The binder covers a helical face of the bacterial 30S ribosomal protein S23, where nonpolar and small polar side chains lie between charged ones. It is an 83-residue minibinder and meets this surface with its third and fourth helices. All structures here are computed, and every effect described comes from a model's assessment of the interface, with nothing measured.

Target sequence: MSFKELDLWEKSIELVTDIYSLTKKFPKSEIYGLTMQMRRAAVSIPSNIAEGNGRGSSKEFIQFLIVSRGSLTELMTQVEISKRLGFIPKDESKDLLEKMERIMMMLNKLITTLRSKLNS

Starting binder: MTMEEVIERFQEAIREAAENGEDFDEVFEDLAERVKESGLTRGEKFEIAQVVADALFELDERGELSKSEVMRLFKEAIKALFA

Predicted starting complex, target first:
């Protein structure tokens, strides 16, 4: 795993810890709702990065990175919903969304780099 | 190994780390090898990852593991399952 790939993966692991800490505060009625769904989306991100990297081809890695990006998009939507429902303080949601946008930029850059290698 | 057997081994390793402070790097290396040999589906690996994450963060909440220990253990579990 290159330094850029490792940094992306480490940031996605940190995001999982942030989501677990955040959703701990959610109402009990959400245990099988937003809490479970957000935790699943969060765990999916580093899991797909690791699996794609382990496959050993750029073509396969891109496919798993696209799945990770989809999970990150889903999670960003769920954070916005949670904010509008009043489950997350405004300042905490802003910091979290900014972190997620940075991970999105890293994912997009990596996908672009890998695609250029396939086309060369 | 079945998904249930893998879960039990992860949960035991986590419990021992929390209770005794034992080094579990060798346990996760062994689990990684067994996962590669097991034929677990991607869905099963994700389910295991969720069970492991839930267990680790519960122990953090109870003060039985530090946040840094949880992050380290979770990283090793993800590597064992997916890498």

Each variant is built on and compared with the reference, the best design up to that point, beginning with the starting binder. Substituted residues always belong to the binder, and the residues they contact belong to the target.

In p.Lys67Gly/p.Ile78Val, the outgoing lysine only grazes Thr17 and Asp18, and the isoleucine rests against Trp9. Predicted affinity decreases. Gly67 has no lasting contact, while Val78 still meets Trp9. The shorter valine may fill the space beside the indole less well, though glycine can also weaken a helix.

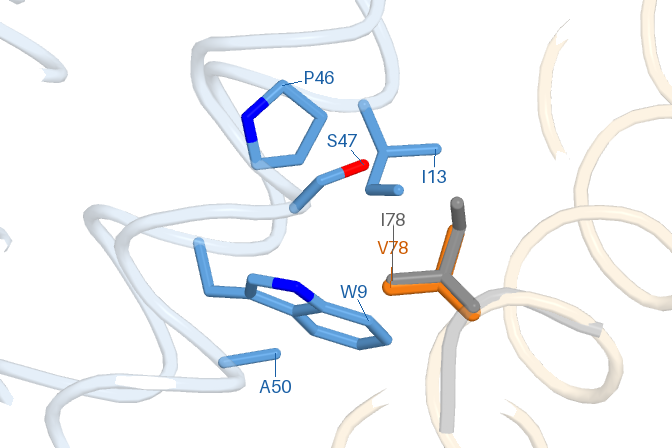
The p.Ile78Val site near Trp9, Pro46 and Ser47, with the old side chain in gray, the new one in orange and target residues in blue. The close-ups each come from a single predicted structure, whose polar contacts are dashed; only those that persist from model to model count as bonds in the text.

The variant p.Gln50Glu/p.Asp54Phe replaces two hydrogen-bond partners of the target's Tyr20. Gln50 also lies along Arg40 and bonds to its backbone. The design ranks far worse. Glu50 forms a salt bridge with Arg40, but Phe54 hardly reaches Tyr20 or Arg39. Removing both bonds to the tyrosine probably costs more than the new charge pair returns.

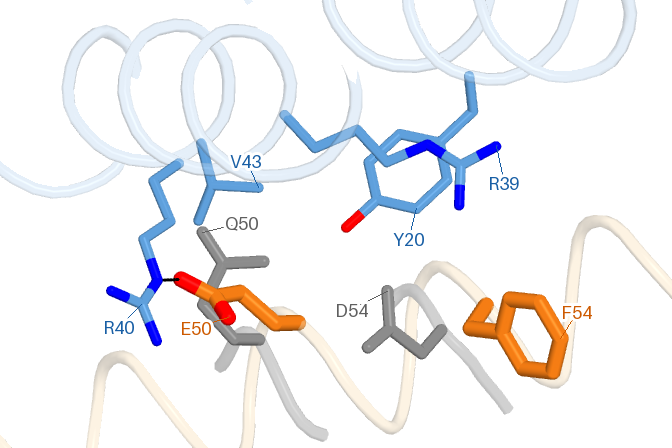
The substitutions p.Gln50Glu/p.Asp54Phe with Tyr20, Arg39 and Arg40.

Next is p.Arg42Glu/p.Phe57Trp. Arg42 bonds to Asn48, touches Phe64 and forms a salt bridge with Glu51, close to the like-charged Arg55. Phe57 covers Val16, Thr17 and Tyr20. By the model, this variant is less likely to bind. Glu42 pairs with Arg55 but puts a negative charge beside Glu51, which may be a poor trade. Trp57 adds bulk without finding new partners.

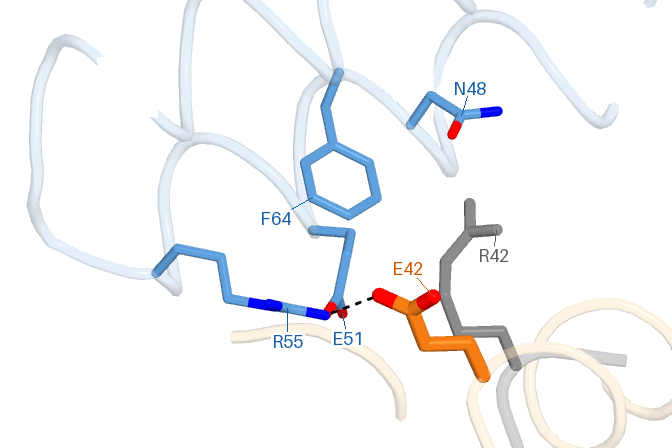
Position 42 in p.Arg42Glu, among Asn48, Glu51, Arg55 and Phe64.

With p.Arg42Pro/p.Lys67Gln, the same arginine leaves Asn48 and Glu51, and the lysine at the edge of Thr17 is replaced. The result is a worse ranking. Pro42 keeps only a nonbonded touch with Glu51, since its side chain cannot make polar bonds. That loss may outweigh Gln67's contact with Thr17 and its hydrogen bond to Ser21.

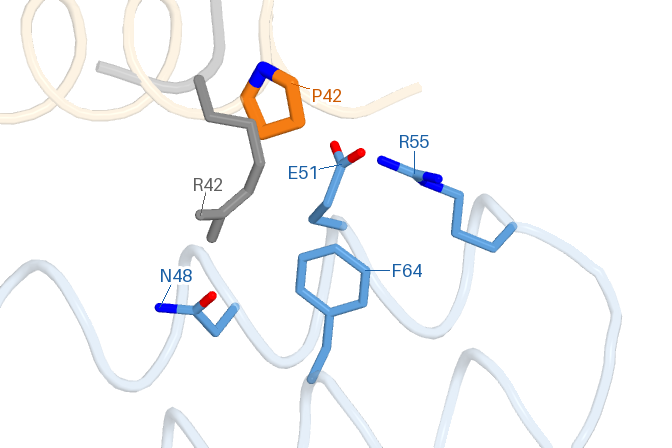
A view of p.Arg42Pro beside Asn48, Glu51 and Arg55.

Both substitutions in p.Met71Gln/p.Lys75Val fall on the fourth helix. Met71 touches Glu14 and Thr17, while Lys75 runs past Trp9 and Ile13 and pairs with Glu10. Predicted affinity decreases sharply. Gln71 meets Ile13 and bonds to Thr17. Val75 retains Trp9 and Ile13 but cannot form the salt bridge, a plausible source of the drop.

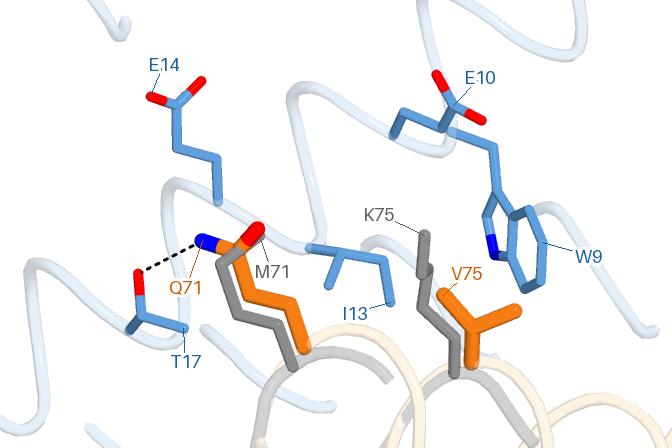
The pair p.Met71Gln/p.Lys75Val facing Trp9, Glu10, Ile13 and Thr17.

The variant p.Gln50Asn/p.Ala53Val alters the glutamine that links Tyr20 and Arg40, along with the alanine lying against Tyr20. It ranks much worse. Asn50 touches Arg40 but, one carbon shorter, loses the hydrogen bonds. Val53 stays against Tyr20 and may crowd it, and the binder's Phe57 slips off Val16.

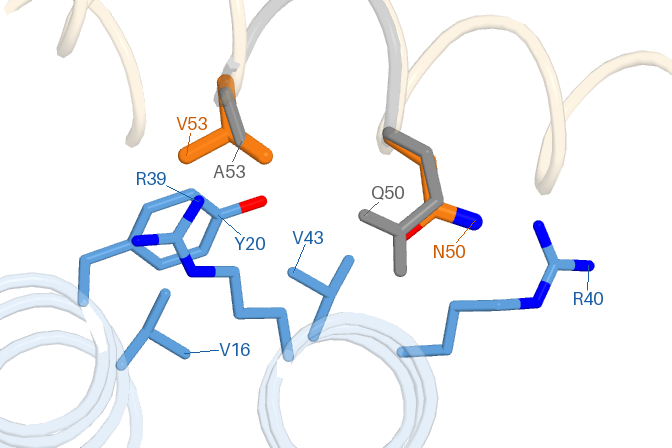
Tyr20, Arg40 and Val43 around p.Gln50Asn/p.Ala53Val.

In p.Phe46Tyr/p.Lys67His, the original phenylalanine sits over Ser44 and Ser47, and the lysine skims Thr17 and Asp18. Binding becomes less likely in the model. Tyr46 gains hydrogen bonds to Asn48 and Glu51, and His67 settles against Thr17. The contacts do not explain the decline.

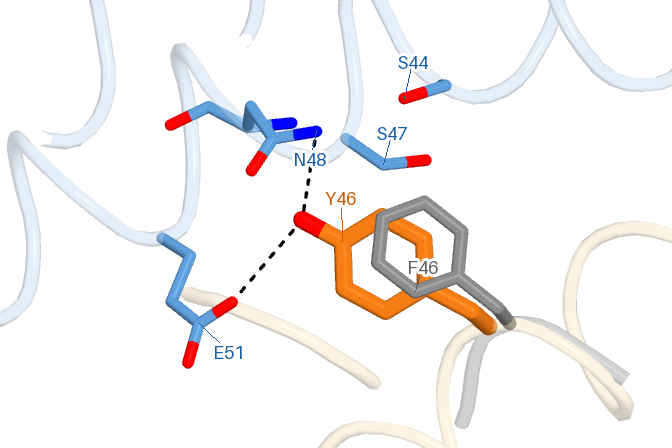
The substitution p.Phe46Tyr with Ser44, Ser47, Asn48 and Glu51.

The variant p.Phe46Leu/p.Glu61Leu takes that phenylalanine off the serines and replaces a glutamate that touches Lys24. Predicted affinity falls. Leu46 reaches only Ser44, and Leu61 remains beside Lys24 without a complementary charge. The binder also loses its Gln50 bond to Tyr20. Leucine probably offers little to either polar patch.

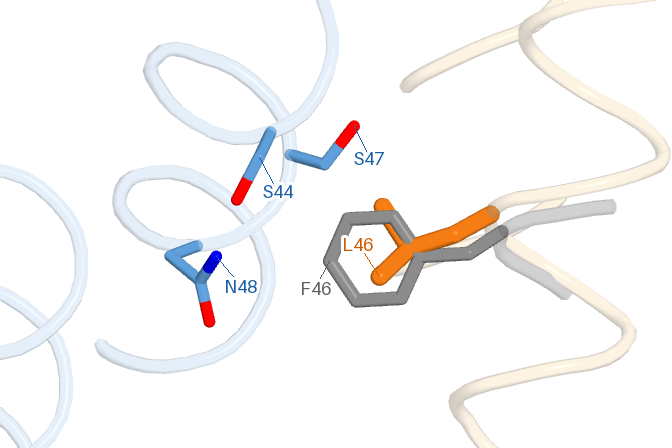
Ser44, Ser47 and Asn48 next to p.Phe46Leu.

In p.Phe57Tyr/p.Ile78Thr, the residues replaced are the ring over Val16, Thr17 and Tyr20 and the isoleucine at Trp9. This design ranks worse. Tyr57 keeps those neighbors and adds hydrogen bonding to Thr17, while Thr78 still touches Trp9. A small, polar threonine may be a poor partner for the indole, or the larger ring may fit badly.

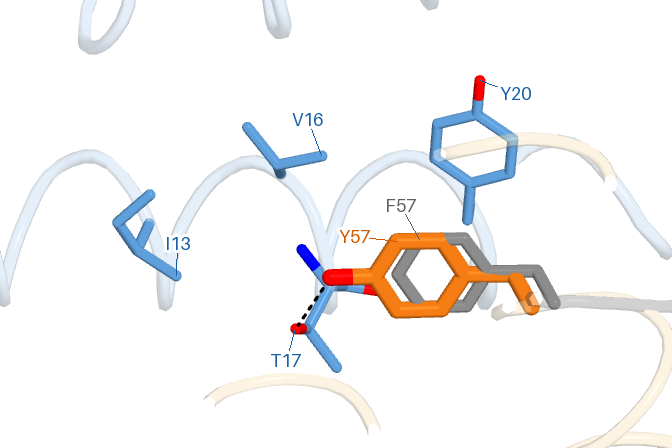
The p.Phe57Tyr site with Val16, Thr17 and Tyr20.

The variant p.Phe46His/p.Phe57Met exchanges two phenylalanines, one at Ser44 and Ser47, the other at Val16, Thr17 and Tyr20. Predicted affinity increases, and both substitutions enter the reference. His46 lies against Ser47 and bonds to Glu51, while Met57 touches Thr17 and Tyr20. A compact polar ring may suit the first site and a flexible chain the second. The Glu51 bond is unlikely to be the whole reason, since Tyr46 makes one too.

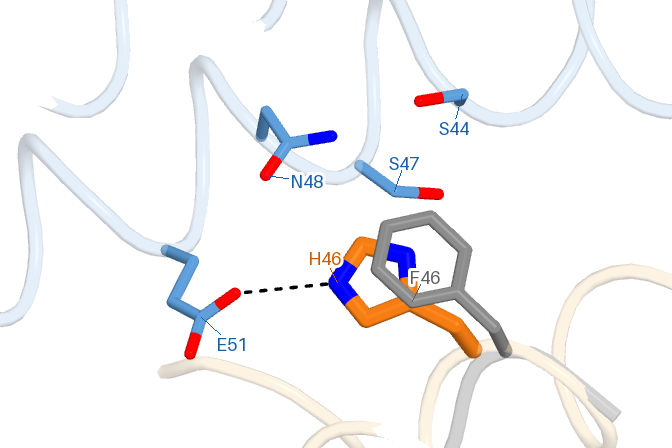
Position 46 in p.Phe46His, shown with Ser44, Ser47, Asn48 and Glu51.

On this reference, p.Gln50Asp/p.Phe82Asn replaces the glutamine bonded to Tyr20 and the phenylalanine spanning Ser47, Ala50 and Glu51. The model finds it far less likely to bind. Asp50 is almost out of reach of the target, and both Asn82 and the binder's His46 lose Ser47. The short polar replacements seem to leave both sites underfilled.

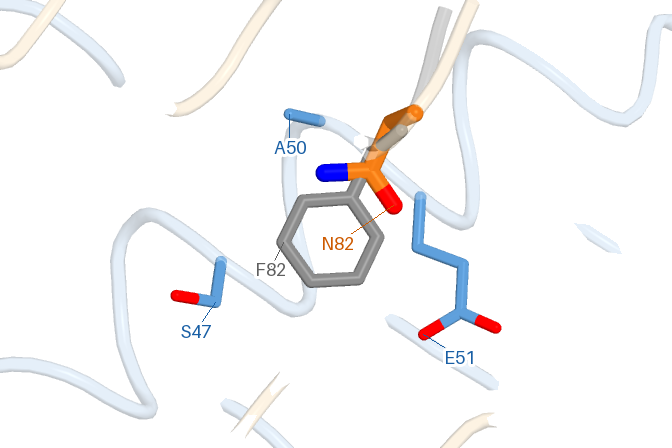
The substitution p.Phe82Asn by Ser47, Ala50 and Glu51.

In p.Arg42Tyr/p.Glu61Arg, the arginine is the one engaging Asn48 and Glu51, and the glutamate is the neighbor of Lys24. The ranking worsens greatly. Tyr42 keeps the Asn48 bond but not the salt bridge, and the binder's His46 shifts from Glu51 toward Ser44, although its Lys45 now pairs with Glu51. Arg61 makes no steady contact, perhaps because Lys24 repels it.

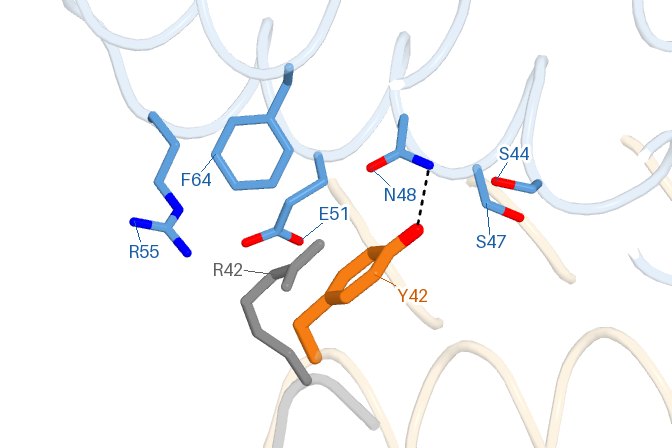
A view of p.Arg42Tyr with Asn48, Glu51, Arg55 and Phe64.

The variant p.Met71Gln/p.Ile78Leu changes a methionine now touching Ile13 and Glu14, and the isoleucine whose sole partner is Trp9. It ranks better and becomes the reference. Gln71 touches Ile13 and bonds to Thr17. Leu78 keeps Trp9 and extends to Pro46 and Ser47, so branching farther from the backbone may help it span this patch. Gln71's presence here also suggests that losing Lys75 drives the decline in p.Met71Gln/p.Lys75Val.

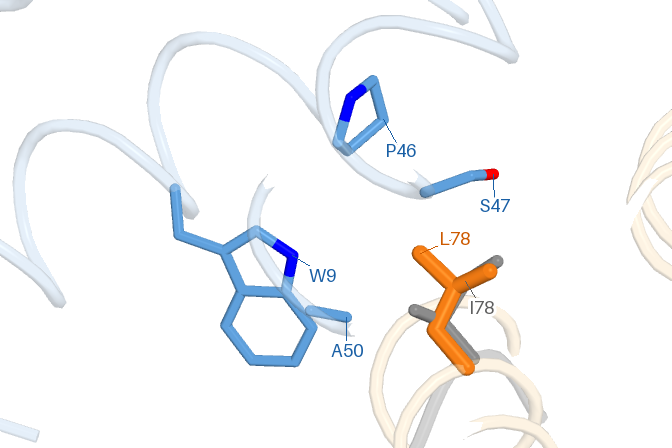
Trp9, Pro46, Ser47 and Ala50 around p.Ile78Leu.

In p.Gln50Phe/p.Phe74Leu, the outgoing glutamine bonds to Tyr20 and lies against Arg40 and Val43, and the phenylalanine touches Ile13 and Val43. Predicted affinity is about unchanged, and the reference stays. Phe50 rests along Arg39 and Arg40, while Leu74 keeps Ile13 and trades Val43 for Val16. A ring against the arginine side chains may make up for the missing hydrogen bond.

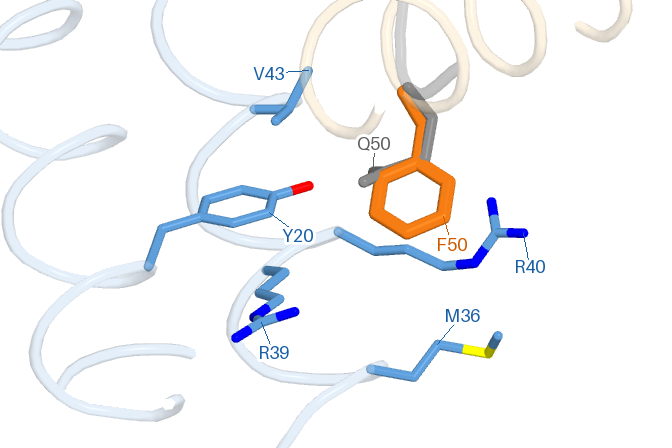
The substitution p.Gln50Phe with Tyr20, Arg39, Arg40 and Val43.

The variant p.Arg42Ser/p.Gln50Phe removes the arginine's links to Asn48 and Glu51 together with the glutamine's bond to Tyr20. It ranks about level with the reference, which is retained. Ser42 hydrogen-bonds to Glu51, and Phe50 meets Arg39, Arg40 and Val43. The salt bridge thus appears dispensable here, perhaps because serine preserves a polar link to Glu51 that glutamate, proline and tyrosine lack.

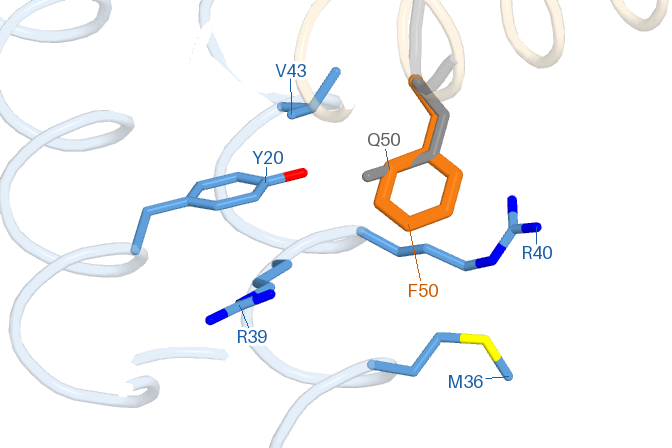
Position 50 in p.Gln50Phe, near Arg39, Arg40 and Val43.

With p.Ala53Tyr/p.Lys75Trp, aromatic rings replace the alanine at Tyr20 and the lysine that touches Trp9 and Ile13 and pairs with Glu10. There is a large decrease in predicted affinity. Tyr53 adds Val16, Val43 and hydrogen bonding to Thr17, and Trp75 reaches Leu6. However, the salt bridge is gone, and the binder's Met57 and Gln71 no longer rest against Thr17. The added bulk may disturb the surrounding fit.

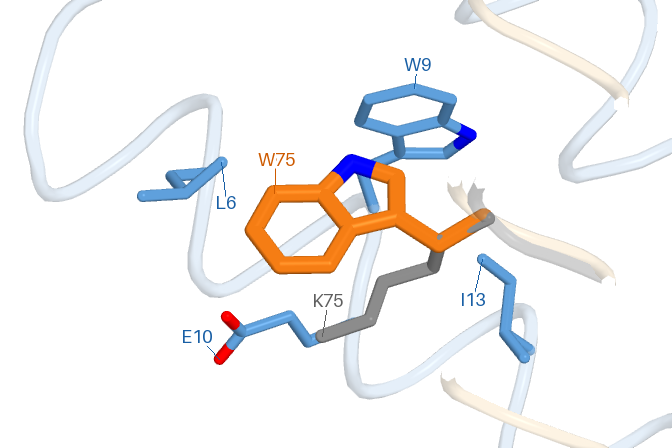
The p.Lys75Trp site with Leu6, Trp9, Glu10 and Ile13.

In p.Gln50Phe/p.Lys67Ile, the glutamine at Tyr20, Arg40 and Val43 is exchanged along with a lysine that now touches Thr17. The modelled likelihood of binding is much the same, so neither substitution is kept. Phe50 contacts Met36, Arg39 and Arg40, and Ile67 remains on Thr17. The ring again seems to stand in for glutamine, and the charge at 67 appears to matter little.

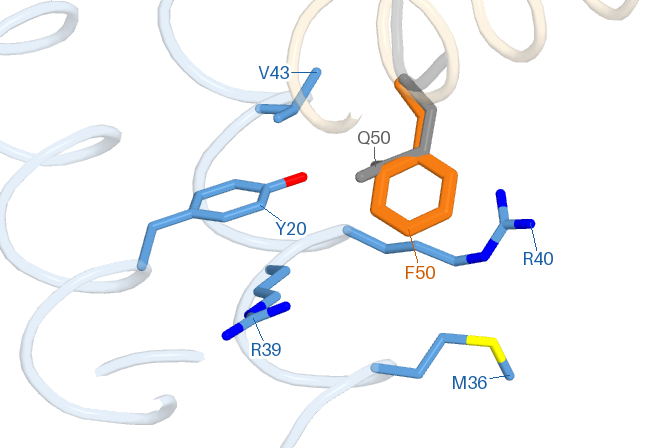
Met36, Arg39 and Arg40 alongside p.Gln50Phe.

The variant p.His46Phe/p.Leu78Gly replaces the histidine that touches Ser47 and Asn48 and bonds to Glu51, and the leucine spanning Trp9, Pro46 and Ser47. It ranks far worse. Phe46 keeps Ser47 and Asn48 without the hydrogen bond, and Gly78 loses steady contact altogether. The gap left beside Trp9 is a likely contributor.

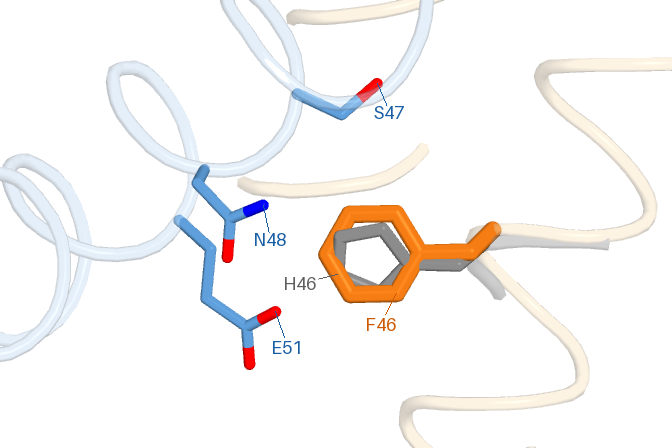
The substitution p.His46Phe with Ser47, Asn48 and Glu51.

In p.Phe74Ile/p.Phe82Met, one outgoing ring touches Ile13 and Val43, and the other covers Ser47, Ala50 and Glu51. The model rates this design less likely to bind. Ile74 retains only Ile13, and Met82 loses Ser47. Since leucine at 74 also loses Val43 with little apparent cost, the cause may be the missing ring at 82 or isoleucine's different shape.

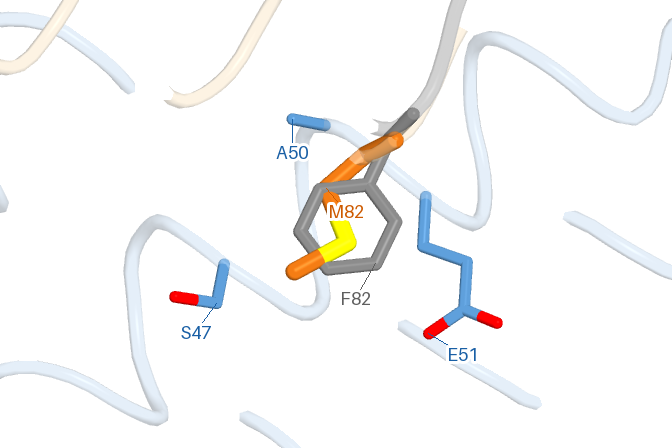
Ser47, Ala50 and Glu51 beside p.Phe82Met.

The best design overall is the starting binder with p.Phe46His/p.Phe57Met/p.Met71Gln/p.Ile78Leu. It ranks better than the start, and its interface is predicted with confidence.

Final binder: MTMEEVIERFQEAIREAAENGEDFDEVFEDLAERVKESGLTRGEKHEIAQVVADALMELDERGELSKSEVQRLFKEALKALFA

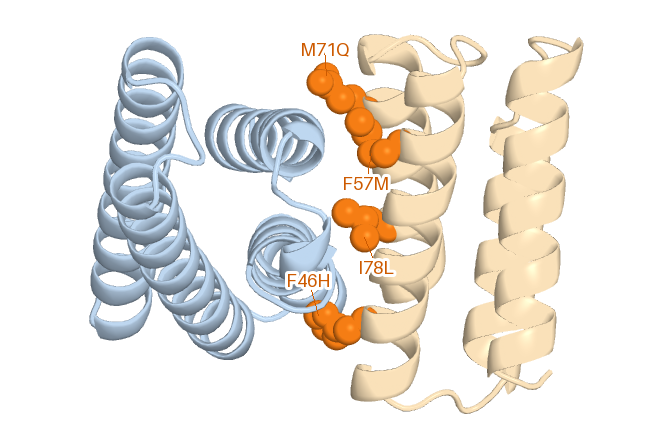
The whole final complex, with the target in pale blue, the binder in pale orange and the side chains that differ from the start as orange spheres.

Because the substitutions come in pairs, preferences at single positions are inferences. On the binder's fourth helix, the predictions favor leucine at 78 to span Trp9, Pro46 and Ser47, and lysine at 75 to lie along Trp9 and pair with Glu10. They also favor phenylalanine at 82 over Ser47 and Ala50, phenylalanine or leucine at 74 against Ile13, and glutamine at 71 bonding to Thr17.

On the third helix, they favor surrounding the target's Tyr20 with a small alanine at 53, a hydrogen-bonding aspartate at 54 and a flexible methionine at 57. Position 50 takes glutamine or, about equally, phenylalanine against Arg40. The target's Glu51 is best met by histidine at 46 and arginine at 42, where serine is tolerated, and Lys24 by glutamate at 61.

The predictions argue against smaller residues at 78, acidic or short side chains at 50, extra bulk at 53 or 57, and giving up the lysine at 75 or the ring at 82. Like charges beside the target's Glu51 or Lys24 are also disfavored. Added hydrogen bonds alone are a poor guide on this surface, as several variants gain them and still rank worse.